Side-chain chemistry of a minibinder against a DinB family protein

The site on this DinB family protein from Mucilaginibacter poses a mixed chemical problem. A helix rich in aliphatic side chains runs into a long loop, with histidines, arginines and lysines nearby. A binder has to cover nonpolar surface while leaving polar groups with either a partner or access to water. The binder here is a helical minibinder of 65 residues.

Target sequence: MKIPPTRKAIDEALDTYRALLDTIPDDQFDITPRDGSWSYAEVYSHILQATIGSTIAAERCANGTCGSTREGLTLVGRLALSLNYMPKVKATAEGAKIPVKKLTKEEARNLLIKCRGRLDTITDKIKDAPPHSKFKHSRFGMMNAAQWFKFILVHLKHHLRQVDRISSKLA

Starting binder sequence: MEEALRELLKAIADEDFKEFLRLAHEVAKLEPKTPDETARLRKIFDAWMEARFKYDPAYRDFEDV

Structure prediction before any mutation:
């Protein structure tokens, strides 16, 4: 994985999320679709919390404050990172592991700035991070700093596809 | 690539969970070199996730909305 191209792709995805706040109608931003899937506001809550959390995990791995292990990615994690792609998955009865809330657009804008600041802090630390210093992701398994950094990109792009689908559900 | 895809789809159809996991692992080692190969592997990944939710209740609790 090359860090500068990956960071550029992350920034482009965040710019897209930021621009969408200006085009999504204010009165639609927090409306829950009839099928019970997430509103725009809840998707923003999820991706912004997940991005910040992923930067913390990557930084811990880069600083060597994670445990060292040879345990690796799950099959899902290996496929997602190698293909730069996550499949669409329906909600289960248990729902998401991380709670979401309906953000305001202003809260989303502030968290987008925080995400960028966190990425600025950690990006230069990724190249030299110990490859066996890993932090667990509940779905992808044991990930090192580089894998956590790539996960940010894959996850942001995955949810952009979800955001694109919300407009048709509200029409 | 074609043979690995065919074997994986057969394992899904036969409900052979161990062979399914083995083949999914082997497919995950493949590195696509063209956009067409990437698109095909992404479709396999979609099919694999659907099969996993069908055959393994523990993965039905995994949510990535």
């Amino acid at each position: 994985m090359k860090i500068p191209p990956t960071r550029k792709a992350i920034d482009e995805a965040l710019d897209t999320y930021r621009a969408l706040l200006d085009t999504i109608p204010d009165d639609q931003f927090d409306i829950t679709p009839r099928d019970g899937s997430w509103s725009y506001a809840e998707v923003y809550s999820h991706i912004l919390q997940a991005t910040i959390g992923s930067t913390i995990a990557a930084e811990r791995c880069a600083n060597g404050t994670c445990g060292s292990t040879r345990e690796g990615l799950t099959l899902v994690g290996r496929l997602a990172l190698s293909l730069n792609y996550m499949p669409k998955v329906k909600a289960t009865a248990e729902g998401a592991k991380i709670p979401v809330k309906k953000l305001t657009k202003e809260e989303a804008r502030n968290l987008l700035i925080k995400c960028r600041g966190r990425l600025d802090t950690i990006t230069d630390k990724i190249k030299d991070a110990p490859p066996h210093s890993k932090f667990k992701h509940s779905r992808f398994g044991m990930m090192n700093a580089a894998q956590w950094f790539k996960f940010i990109l894959v996850h942001l792009k995955h949810h952009l596809r979800q955001v694109d689908r919300i407009s048709s559900k509200l029409a | 690539m074609e043979e690995a895809l065919r074997e994986l789809l057969k394992a899904i159809a036969d409900e052979d969970f161990k062979e399914f996991l083995r083949l999914a692992h082997e497919v995950a080692k493949l590195e696509p070199k063209t956009p067409d190969e990437t698109a095909r592997l992404r479709k396999i990944f979609d099919a694999w996730m659907e099969a996993r939710f069908k055959y393994d209740p523990a993965y039905r609790d995994f949510e990535d909305v």

Binding has not been measured, and every structure and outcome below is a computed prediction. Each mutant is made from the running best and compared with it. In the starting design, the binder's second and third helices lie against the target from Leu75 to Val89, and the tip of its C-terminal tail rests on target Ala91.

H25S+L41A+F62M is level with the start by the score and is not kept. Binder Ser25 only grazes target Leu75, which His25 lay against, while Ala41 still reaches target Leu83. In the tail, Met62 meets target Met86, where Phe62 made only glancing contacts. Small losses and gains may cancel.

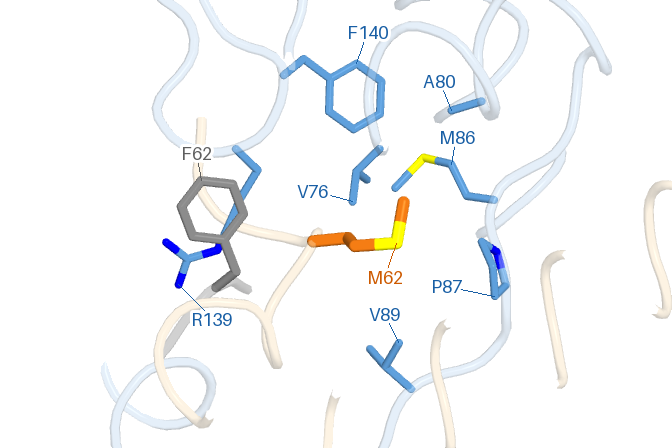
F62M near target Met86, Val89 and Arg139, with the old binder laid onto the new pose, the old side chain gray, the new one orange and target residues blue. Here and below, any dashes link polar atoms that lie close in one sampled model; a bond that most other predictions lack is treated as absent in the text.

With D61L+F62D+V65Q, the score is again about the same, and the start remains the running best. Binder positions 61 and 62 only brush the target before and after, which may explain their tolerance of such different chemistry. Gln65 lies against target Arg139 in place of Ala91, and binder Trp48 loses target Leu79.

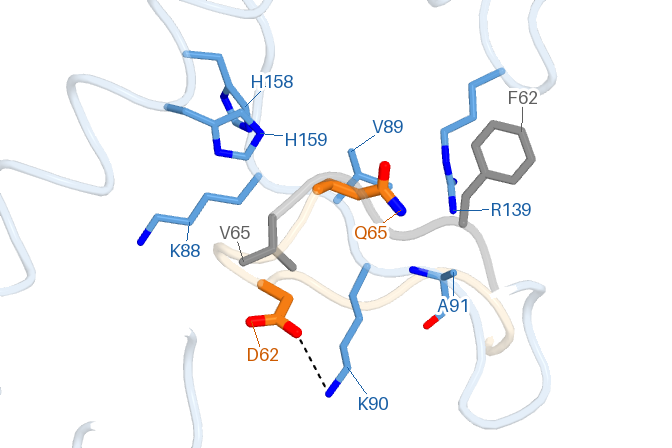
V65Q and F62D, with target Val89, Lys90, Ala91 and Arg139.

F45I is inferior by the score and is dropped. Phe45, on the binder's third helix, sits among target Val76, Leu79, Ala80, Leu83, Tyr85 and Pro87, and with isoleucine the binder cannot be placed reliably. A shorter, β-branched side chain probably cannot fill this nonpolar hollow as the flat ring does.

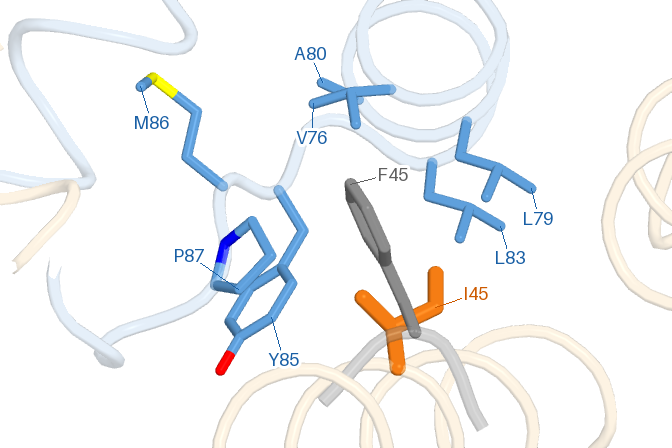
F45I among target Val76, Leu79, Leu83 and Pro87.

The mutant F45M+E63T also proves inferior to the start. No trustworthy complex emerges, so its new contacts are unknown. Binder Glu63 only skimmed target Val89 to Ala91, which makes the loss of the well-surrounded Phe45 the likelier cause, although this pair cannot separate the two.

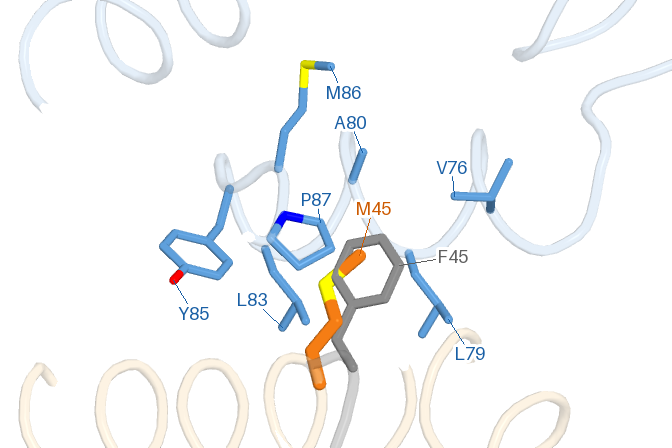
F45M beside target Leu79, Ala80, Leu83 and Tyr85.

M49W+D64Q leaves the score essentially unchanged and is set aside. Binder Trp49 keeps methionine's contact with target Pro87 and extends to Val76, while Gln64 settles against target Ile98 and Arg139, where Asp64 was hardly engaged. Binder Phe45 and Phe53, however, lose target Val76 and Val89 respectively, so the added bulk seems mostly to redistribute the packing.

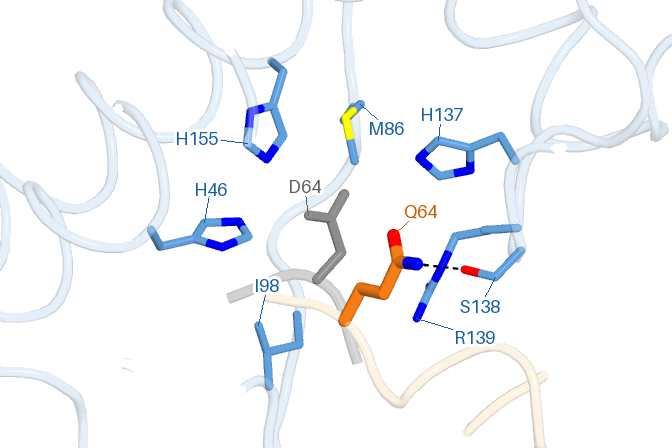
D64Q with target His46, Ile98 and Arg139.

F45M alone is inferior by the score, and the start stands. The binder again has no dependable placement, so this substitution does harm even without E63T. Methionine is nonpolar and flexible, which suggests that the hollow between target Leu79 and Pro87 asks for the ring's shape as well as its hydrophobicity.

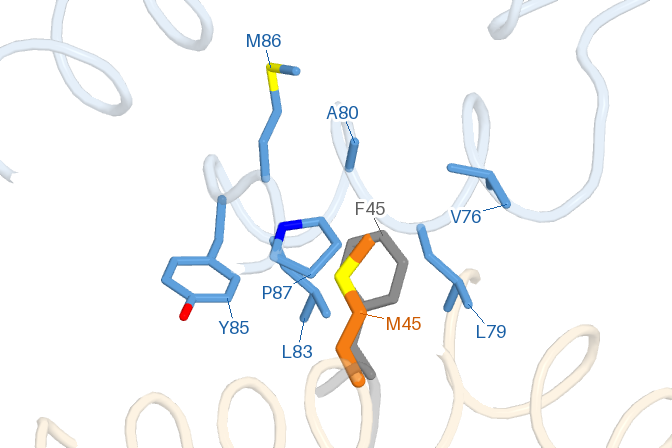
F45M and target Val76, Leu79, Tyr85 and Pro87.

A28L+K33F+D64N is far superior by the score and becomes the running best. Binder Leu28 brings a larger side chain to target Arg78 and Leu79, which alanine already touched. Phe33 covers target Leu83, where Lys33 had no lasting partner. In place of the loosely held Asp64, neutral Asn64 lies against target Trp38 and hydrogen bonds to Gln162. Binder Phe20, Leu21 and Ala24 also take over target Leu75 from His25. Broader nonpolar cover and a better seated tail are both plausible causes, but no single substitution can be credited.

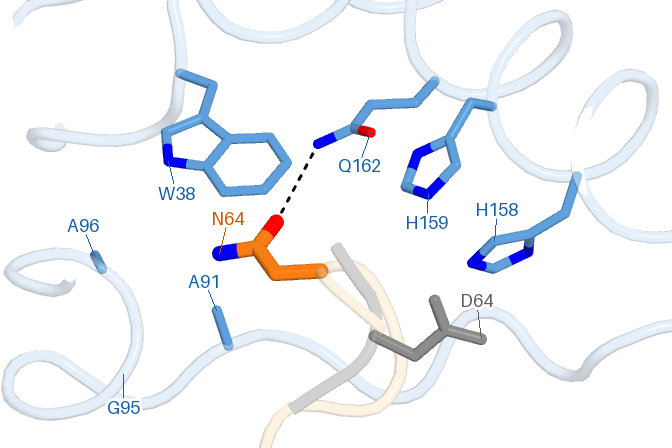
D64N near target Trp38, His159 and Gln162.

Against this new running best, L41P+F45M+R60Y is far inferior and is discarded. Binder Leu41 touched target Leu83, Phe45 filled its hollow and Arg60 lay on target Thr92; the mutant has no reliable arrangement. F45M is already unfavorable alone, and proline may add to the damage by breaking backbone hydrogen bonding in the binder's third helix.

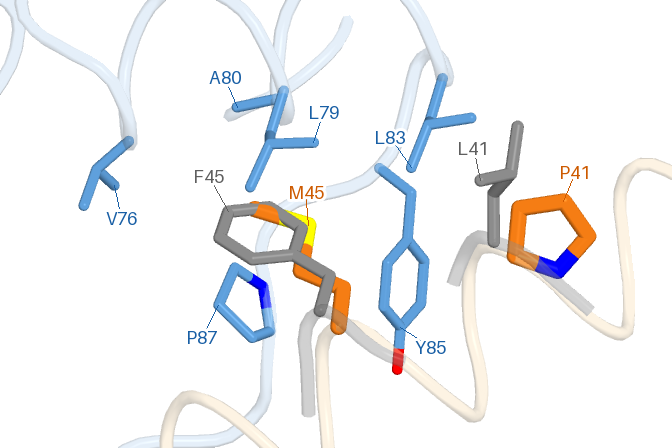
F45M and L41P, with target Leu79, Leu83 and Pro87.

F45Y+D61T is inferior by a wide margin, and neither substitution is kept. The complex becomes uncertain. Tyrosine retains the ring at binder position 45 but may push a hydroxyl into nonpolar surroundings. Binder Asp61, in the running best, hydrogen bonds to both the side chain and backbone of target Thr92, which threonine may be unable to match. Either change could be responsible.

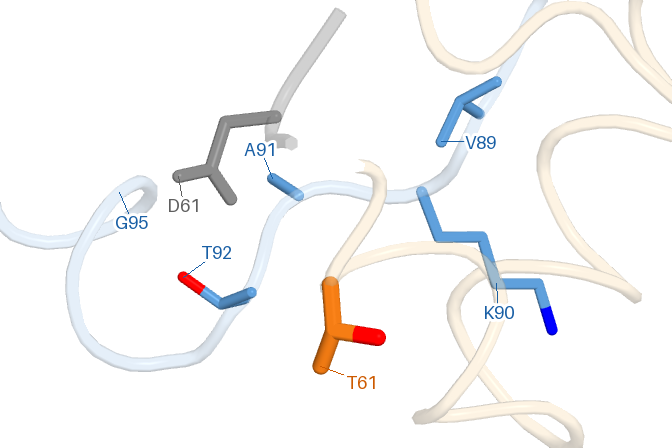
D61T near target Ala91, Thr92 and Gly95, with the mutant laid onto the earlier design's pose.

The score puts R42Y+Y59D far below the running best, so it too is rejected as inferior. Binder Arg42 hydrogen bonded to the backbone of target Leu83 and Asn84 and lay along Leu83 and Tyr85, while binder Tyr59 covered target Val76. A rigid ring at 42 may fit badly, or a carboxylate at 59 may be costly beside valine. Without a credible pose, both remain conjecture.

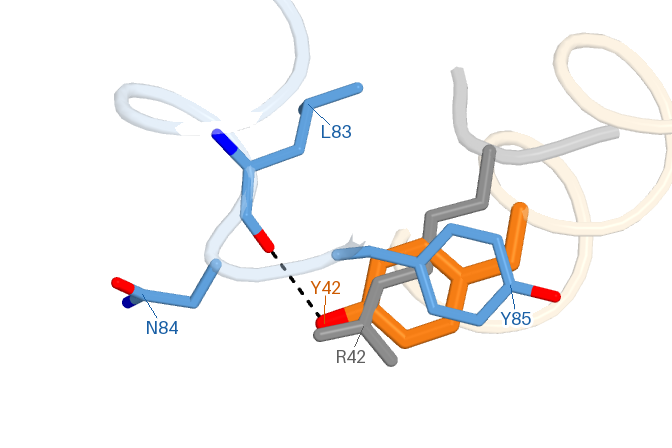
R42Y beside target Leu83, Asn84 and Tyr85.

W48F+R60H roughly ties with the running best, which stays in place. Binder Trp48 spanned target Leu75, Val76 and Leu79, whereas Phe48 reaches only Leu75. His60 gives up arginine's contact with target Thr92. Binder Phe62 loses a backbone hydrogen bond to target Val89, and Asp61 gains one to target Arg139. The contacts do not readily explain why these losses cost so little.

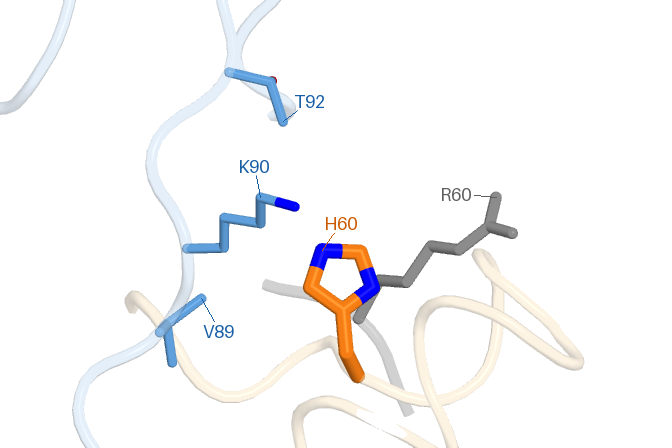
R60H with target Val89, Lys90 and Thr92.

D46Y+W48V+N64V is far inferior by the score and goes no further. It removes the groups through which binder Asp46 and Asn64 hydrogen bond to target Tyr85 and Gln162, and it leaves a small valine where Trp48 covered the target helix. No convincing complex is predicted, and the cost cannot be divided among the three.

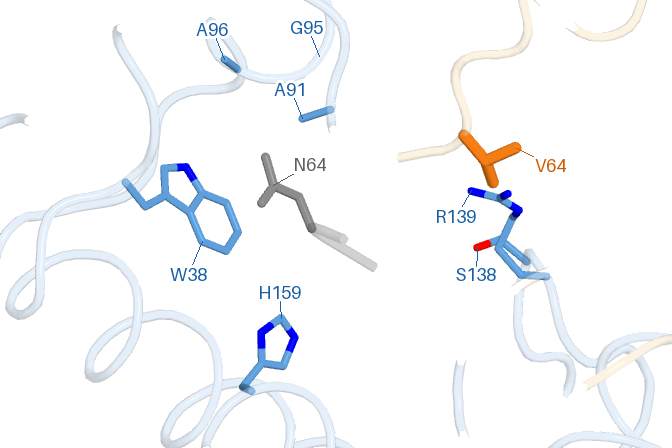
N64V near target Trp38, Arg139 and His159, with the mutant laid onto the earlier design's pose.

For F45M+F62D, the result is again far inferior, and the running best holds. Binder Met45 retains target Leu79, Leu83 and Pro87 but misses Val76 and Ala80. Binder Phe62 is by now surrounded by target Val76, Met86, Pro87, Val89 and Arg139, with backbone hydrogen bonds to Val89 and His158; Asp62 keeps only the packing against Val89. F62D was tolerated in an earlier combination, when the ring was scarcely engaged. It may matter more here, although F45M clouds the comparison.

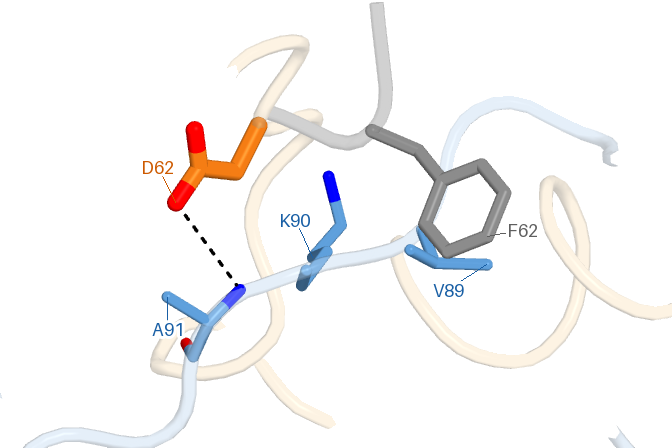
F62D with target Val89, Lys90 and Ala91, the old binder laid onto the new pose.

L41A+F62I is likewise far inferior and is not adopted. Binder Ala41 still touches target Leu83, but Ile62 holds only target Val89, and binder Asp61 loses its hydrogen bonds to target Thr92. New contacts from binder Glu63 to target His158 and His159 evidently do not compensate. Since L41A was part of a neutral mutant earlier, suspicion falls on the loss of the ring at 62, though that substitution is not isolated.

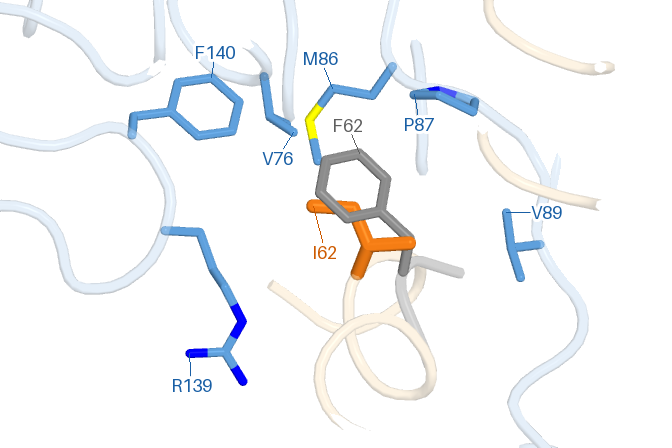
F62I among target Val76, Met86, Pro87, Val89 and Arg139.

L21E is superior by the score and is carried forward. On the binder's second helix, Glu21 lies against target Leu75 as leucine did. Further away, binder Arg60 gains a salt bridge to target Glu94, while Asp61 and Phe62 lose hydrogen bonds to target Thr92 and His158. Glutamate may suit the rim of a nonpolar patch, packing with its methylenes and leaving its charge in water, but the contacts give no clear reason for the gain.

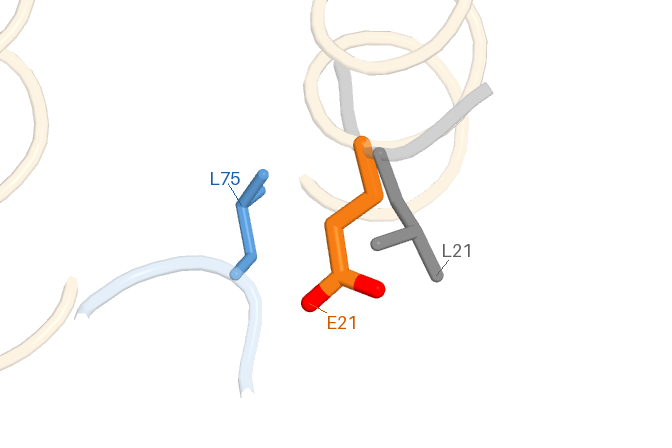
L21E beside target Leu75.

Adding K29E+F53A gives a mutant superior to that design, and it becomes the running best. Binder Lys29 barely met the like-charged target Arg78, whereas Glu29 forms a salt bridge with it. Binder Phe53 no longer had a steady partner, and Ala53 just grazes target Val89. Removing the ring may let the third helix settle against the target loop, since binder Asp46 gains target Pro87 and the Lys88 backbone, and binder Glu50 replaces Met49 against target Val89. The salt bridge to target Glu94 is lost. Either substitution could account for the improvement.

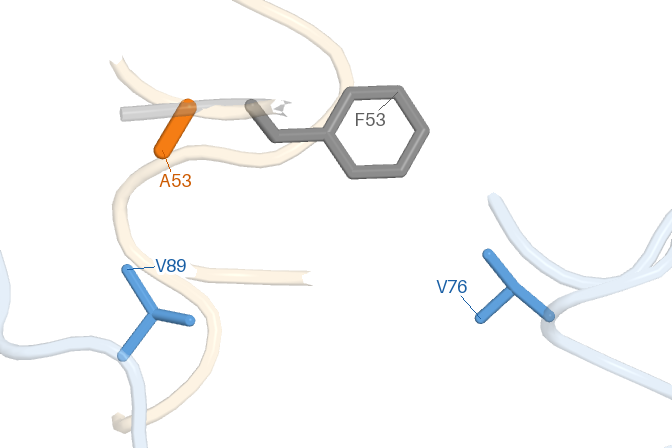
F53A with target Val76 and Val89.

R42M makes no appreciable difference to the score, and Arg42 is retained. Binder Met42 still lies along target Leu83 and Tyr85 but cannot make arginine's hydrogen bonds to the target backbone. The useful feature here therefore seems to be a long, flexible chain, although new contacts between binder Glu63 and target Lys88 may offset a loss.

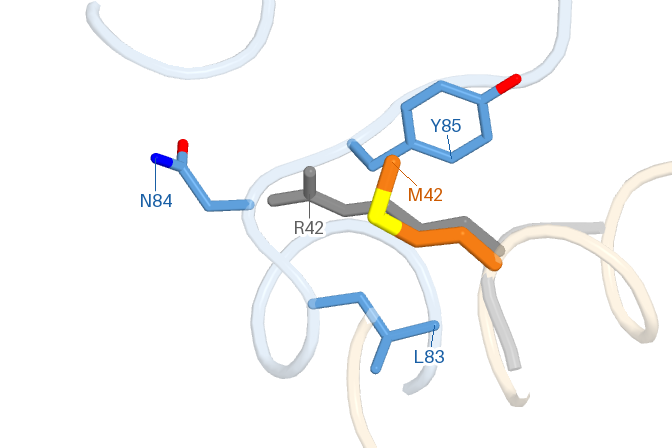
R42M next to target Leu83, Asn84 and Tyr85.

E29K+A58E is on a par with the running best and is not taken up. Restoring binder Lys29 removes the salt bridge to target Arg78. Binder position 58 hydrogen bonds to target Arg139 through its backbone, which glutamate does just as alanine did. Unless A58E hides a loss, the salt bridge contributes little, and the earlier gain may owe more to F53A.

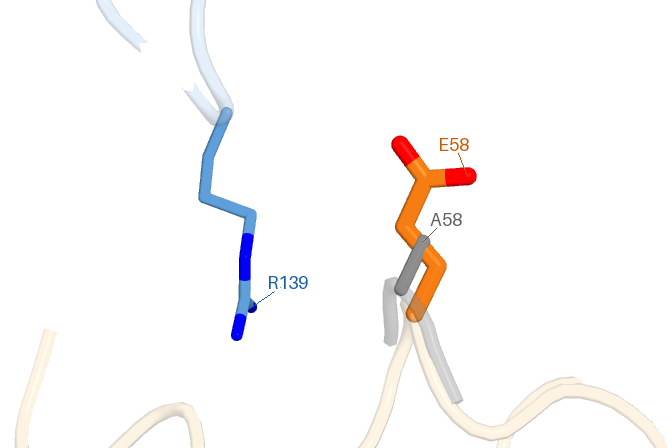
A58E beside target Arg139.

The best design of the series carries L21E+A28L+K29E+K33F+F53A+D64N. It is far superior to the start by the score, and its interface is predicted with confidence.

Final binder sequence: MEEALRELLKAIADEDFKEFERLAHEVLELEPFTPDETARLRKIFDAWMEARAKYDPAYRDFENV

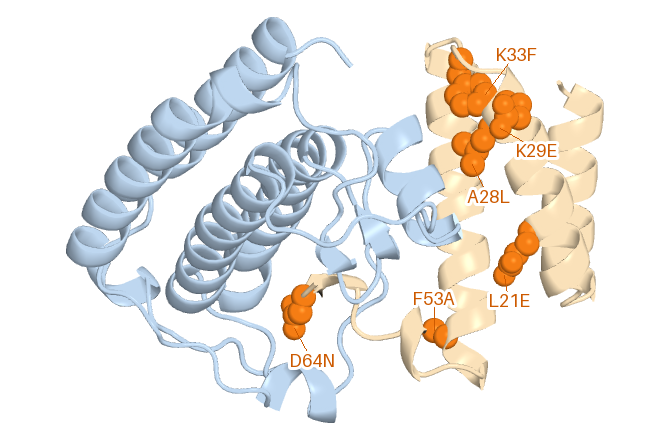
The whole final complex, with the target pale blue, the binder pale orange and the side chains that differ from the start as orange spheres.

The predictions favor a binder that covers the target's nonpolar stretch from Leu75 to Pro87, with phenylalanine at binder position 45 at its center. Isoleucine and methionine are each inferior there, as is the one combination containing tyrosine. Around it, the favored design places Leu28 against target Arg78 and Leu79, Phe33 against target Leu83, and an aromatic ring at 48 against target Leu75. Binder position 42 accepts arginine or methionine, and Asp46 offers a hydrogen bond to target Tyr85. At the edges, the predictions favor glutamate at binder position 21 and, less certainly, a small residue at 53, while the charge at 29 appears optional.

In the binder's tail, the favored arrangement has Phe62 tucked among target Val76, Met86, Pro87 and Val89, with Asp61 bonded to target Thr92 and Asn64 to target Gln162, although the evidence for each comes from combined substitutions. The changes to avoid are any of the tested replacements for Phe45 and, more tentatively, proline in the third helix, small or charged residues in place of engaged rings at 48, 59 and 62, and tyrosine at 42 or 46.